# Reshaping a nanobody interface with a sporulation protein

The target was the Stage 0 sporulation protein A homolog from Eubacteriales.

Target sequence: MRILIAEDDYVNRRFLFKFFSQYGDCDMVVNGEEAVQAFMFSVEEKDPYDVVCLDIMMPKLDGLKALKMINSIEKEKQITYENLSKKFVITALDNAKDVQNAFELGCEVYVTKPINTDKLIEVMKKLNLDIDDKK

Starting nanobody, numbered sequentially rather than by an antibody scheme: EVQLVESGGGLVQPGGSLRLSCAASGFTFSSHRMSWVRQAPGKGLEWIGRISSSGSTLYNPSLKSLVTISRDNSKNTLYLQMNSLRAEDTATYYCATSEFGGPFPEGLDYWGQGTTVTVSS

All structures and binding effects described here were predicted by a model, not observed in experiments.

## CDR1 and the CDR3 loop

Round 1 combined R33P in CDR1 with F100G in CDR3, and the result was far more likely to bind, by the model. R33 had formed a salt bridge with target D27 and a hydrogen bond to the target C26 backbone, whereas proline rested against target F17. F100 had lain against the target helix bearing Y10, R14, F17 and K18, which glycine only grazed. Nearby, binder E99 gained a salt bridge with target R14. Removing bulk may have let the loops settle better, though neither substitution could be credited alone. This design became the parent.

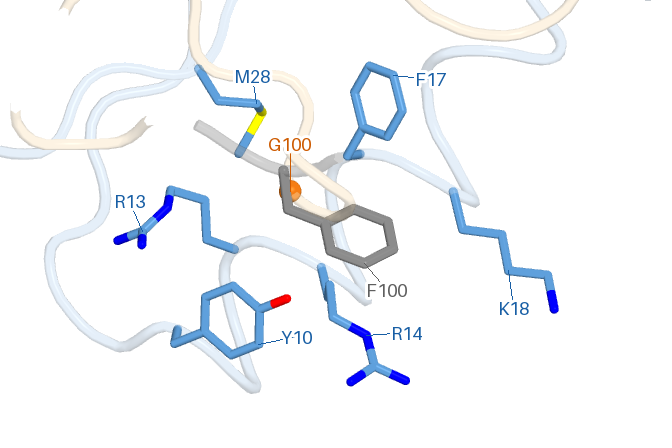
F100G is shown with the old side chain in gray, the new residue in orange, and target Y10, R13, R14, F17, K18 and M28 in blue. The close-ups each come from a single predicted structure, whose polar contacts are dashed; only those that persist from model to model count as bonds in the text.

In round 2, the CDR3 substitution P103E was expected to reduce affinity sharply. Proline had sat against target D27, so glutamate plausibly brought two negative charges together. The model could not place this variant reliably, leaving that explanation tentative, and the parent was kept.

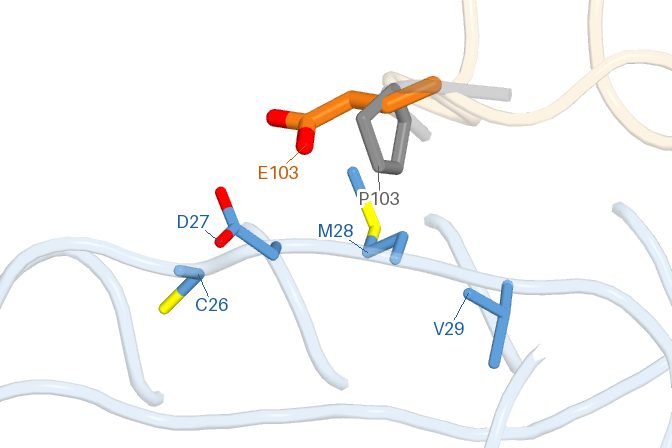
P103E is shown beside target C26, D27, M28 and V29.

Round 3 paired G101V with P103N, making binding much less likely in the model. Valine added contact with target F17 and M28, while asparagine hydrogen-bonded to target D27 and paired its backbone with that of M28. Elsewhere, binder S52 lost its hydrogen bond to target D25, and binder R50 came near the similarly charged target R2. The local gains may have come at the cost of CDR2's fit. Neither substitution was retained.

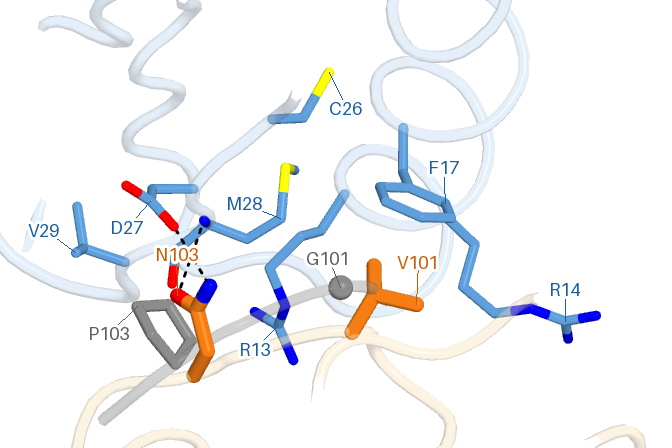
G101V and P103N appear with target F17, D27, M28 and their neighbors.

## Around target D27 and F41

R50N, in CDR2, was tried in round 4 and was expected to reduce affinity greatly. Arginine had formed a salt bridge with D27 on a target strand, which the shorter, neutral asparagine scarcely reached. New CDR3 contacts did not compensate, suggesting that the charge pair mattered. Arginine stayed.

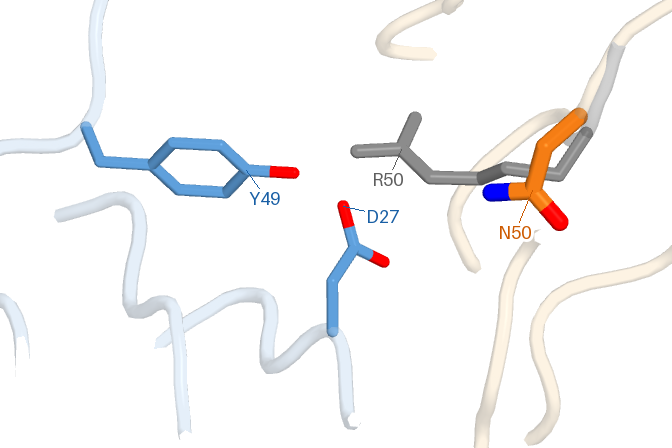
R50N is shown with target D27 and Y49.

Round 5 introduced F104H in CDR3, which left the nanobody far less likely to bind, by the model. Phenylalanine had nestled among target V29, E34, A38 and F41, where a strand meets a helix. Histidine is smaller and more polar, and probably suited this largely nonpolar patch poorly, although no dependable bound structure emerged to show it. The parent was unchanged.

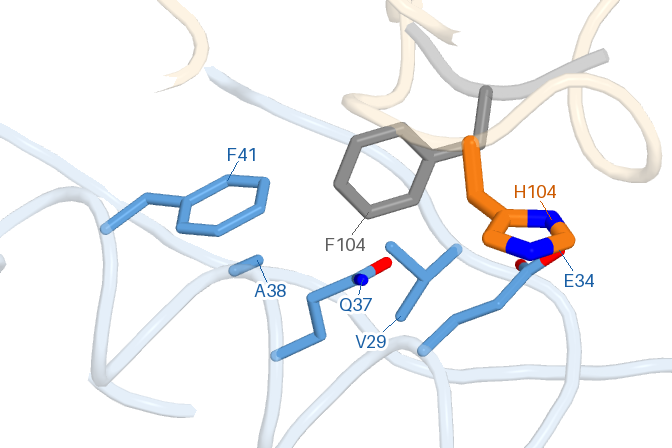
F104H appears among target V29, E34, Q37, A38 and F41.

## Around target E45 and K60

In round 6, the CDR2 substitution Y59R was expected to enhance affinity. Tyrosine had only brushed target F41 and E45, whereas arginine engaged E45 through a salt bridge and a backbone hydrogen bond. Binder K64 gave up its own salt bridge with E45 and hydrogen-bonded to the target E44 backbone. Both basic residues thus had a partner on this acidic stretch of helix, which may explain the gain. Y59R joined the parent.

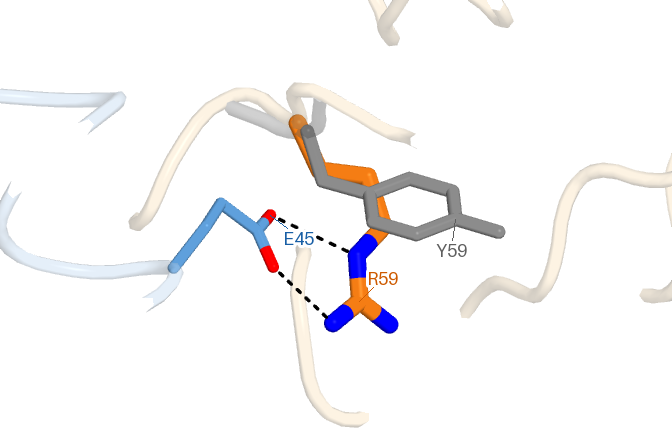
Y59R is shown next to target E45.

With E106Y in CDR3, the round 7 design was less likely to bind, by the model. Glutamate had hydrogen-bonded to target N31 and formed a salt bridge with target K60, while tyrosine kept only the contact with target V30. Those polar bonds apparently outweighed any repulsion between glutamate and nearby target E34. The substitution was dropped.

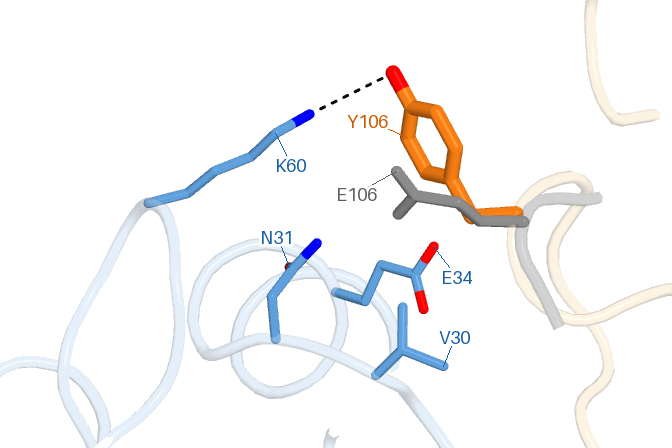
E106Y appears with target V30, N31, E34 and K60.

## The loops facing target D25 and R13

Round 8 joined S54T in CDR2 to G101S in CDR3, a pair expected to reduce affinity. Threonine preserved the hydrogen bond to target D25 and added packing, while serine at 101 made little contact. However, binder P33 and E99 lost their packing against target F17 and R14, respectively. A looser fit on that helix may have been responsible, but the substitutions' effects could not be separated. Both were discarded.

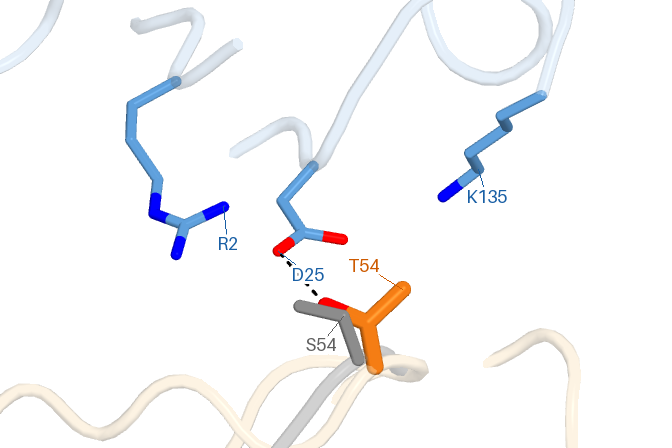
S54T is shown with target R2, D25 and K135.

Round 9 tested S52D in CDR2, and the model judged binding far less likely. Serine had hydrogen-bonded to target D25. Aspartate lost that bond and set a negative charge beside D25, a penalty that its new salt bridge with target R2 apparently could not offset. Serine was kept.

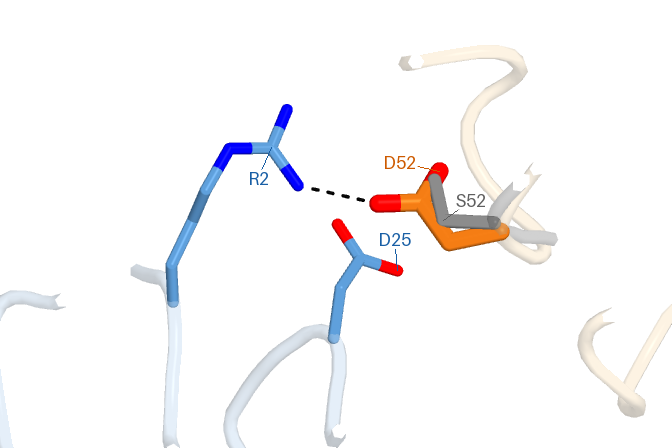
S52D appears beside target R2 and D25.

G100Q, in round 10, was expected to leave affinity about the same. Where glycine had merely skimmed the helix, glutamine leaned on target Y10 and R13 and hydrogen-bonded to R13. Meanwhile, binder E99 and D109 lost packing on the same helix, so the gains and losses may have cancelled. The parent kept glycine.

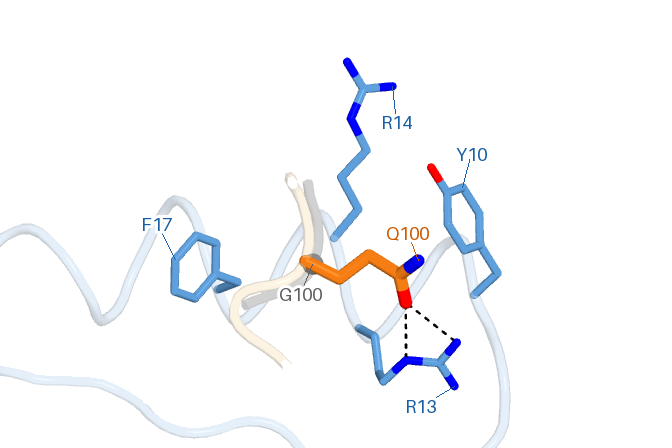
G100Q is shown with target Y10, R13, R14 and F17.

After S53E in round 11, the nanobody was about as likely to bind as its parent, by the model. This CDR2 serine had hydrogen-bonded to target D25 and K135. Glutamate formed a salt bridge with K135 but lay near the negative D25, plausibly balancing attraction against repulsion. It was not carried forward.

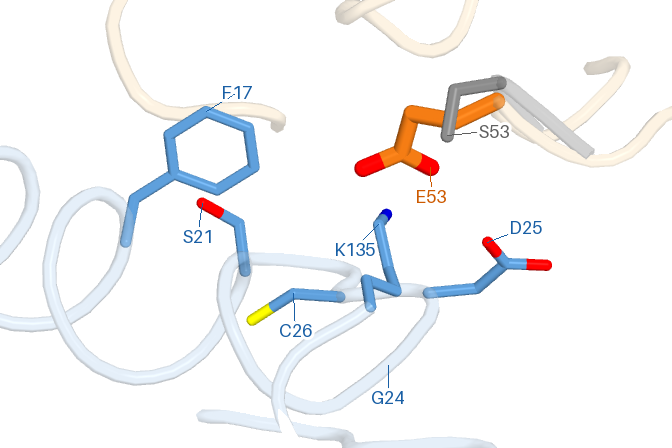
S53E appears with target D25, K135 and surrounding residues.

## Along the target strand from D25 to V29

Round 12 made the CDR3 substitution P103I, which was expected to enhance affinity. Isoleucine kept proline's packing on target D27 and V29, and the backbones of binder I103 and G101 both gained hydrogen bonds with the target M28 backbone. Unlike proline, isoleucine has a backbone NH to donate. Yet so do glutamate and asparagine, and the latter had also paired with M28, albeit alongside G101V. The benefit therefore probably came from backbone pairing combined with a nonpolar side chain. P103I entered the parent.

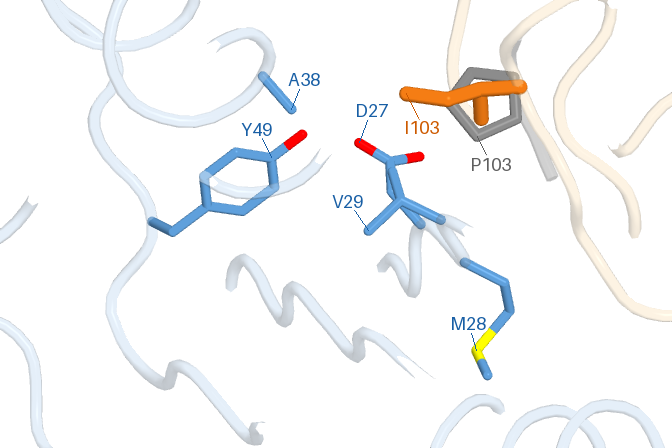
P103I is shown with target D27, M28, V29, A38 and Y49.

Little change in affinity was expected from S52G in round 13. Glycine gave up serine's hydrogen bond and packing with target D25, but the backbones of binder S53 and S54 gained hydrogen bonds to that residue. The hydroxyl thus seemed replaceable, pointing to charge as the trouble with S52D. The parent stood.

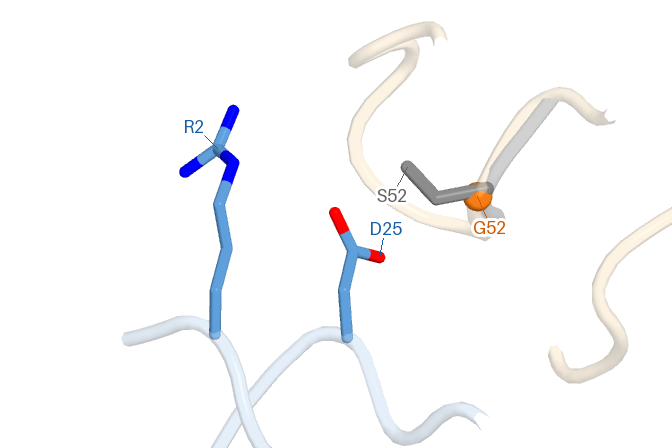
S52G appears next to target R2 and D25.

Round 14 tried R50K, and binding was about equally likely, by the model. Lysine preserved both the packing and the salt bridge with target D27, despite lying near target R2. Together with R50N, this suggested that the position needed a long, positive side chain of either kind. Arginine remained.

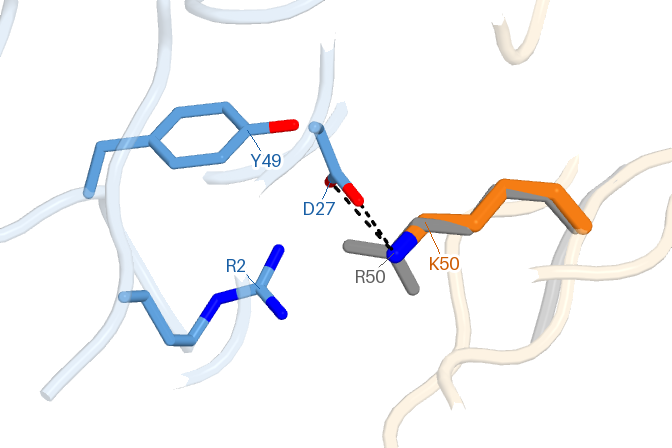
R50K is shown with target R2, D27 and Y49.

In round 15, L58F in CDR2 and G101I in CDR3 together were expected to reduce affinity severely. Phenylalanine covered target F41 and S42 as leucine had. Isoleucine pressed against target F17 and M28 but lost glycine's backbone bond to M28. Binder P33 also came away from target F17, and binder S52 lost its hydrogen bond to target D25. Crowding at 101 would fit rounds 3 and 8 as well, although that position was never changed alone. Neither substitution was adopted.

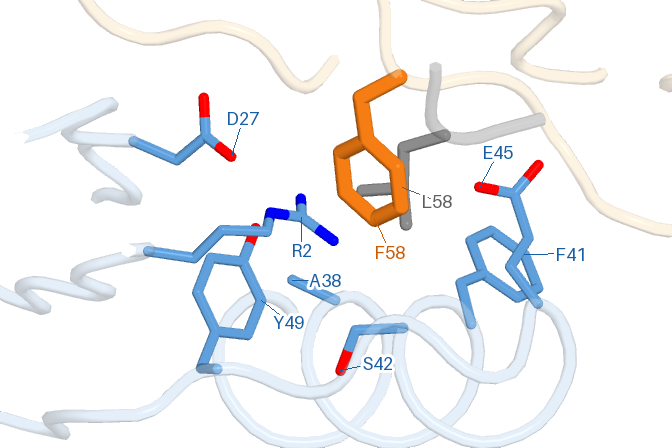
L58F appears with target F41, S42, E45 and nearby residues.

## The whole interface

The best design came from round 12 and carried R33P, Y59R, F100G and P103I. By the model, it was far more likely to bind than the starting nanobody, and its interface was predicted with confidence.

Final sequence: EVQLVESGGGLVQPGGSLRLSCAASGFTFSSHPMSWVRQAPGKGLEWIGRISSSGSTLRNPSLKSLVTISRDNSKNTLYLQMNSLRAEDTATYYCATSEGGGIFPEGLDYWGQGTTVTVSS

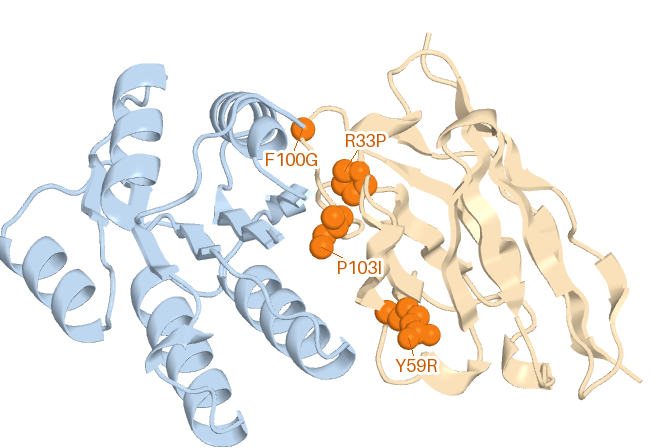
The final complex is shown with the target in pale blue, the binder in pale orange, and the side chains that differ from the start as orange spheres.

The predictions favored a binder that followed the target strand from D25 to V29. This meant small, neutral residues at binder positions 52 to 54 around target D25, arginine or lysine at 50 for target D27, and backbone pairing with target M28 from glycine at 101 and a nonpolar isoleucine at 103. Beside the strand, they favored phenylalanine at 104 against target V29, A38 and F41, arginine at 59 for target E45, and glutamate at 106 for target N31 and K60. Proline at 33 and glycine at 100 were favored as a pair, with glutamine also tolerated at 100, as was glutamate at 53.

The predictions argued against acidic residues at binder positions 52 and 103, a more polar ring at 104, and removing the charge at 50 or 106. Less certainly, they also disfavored adding a side chain at 101, even one that made new contacts.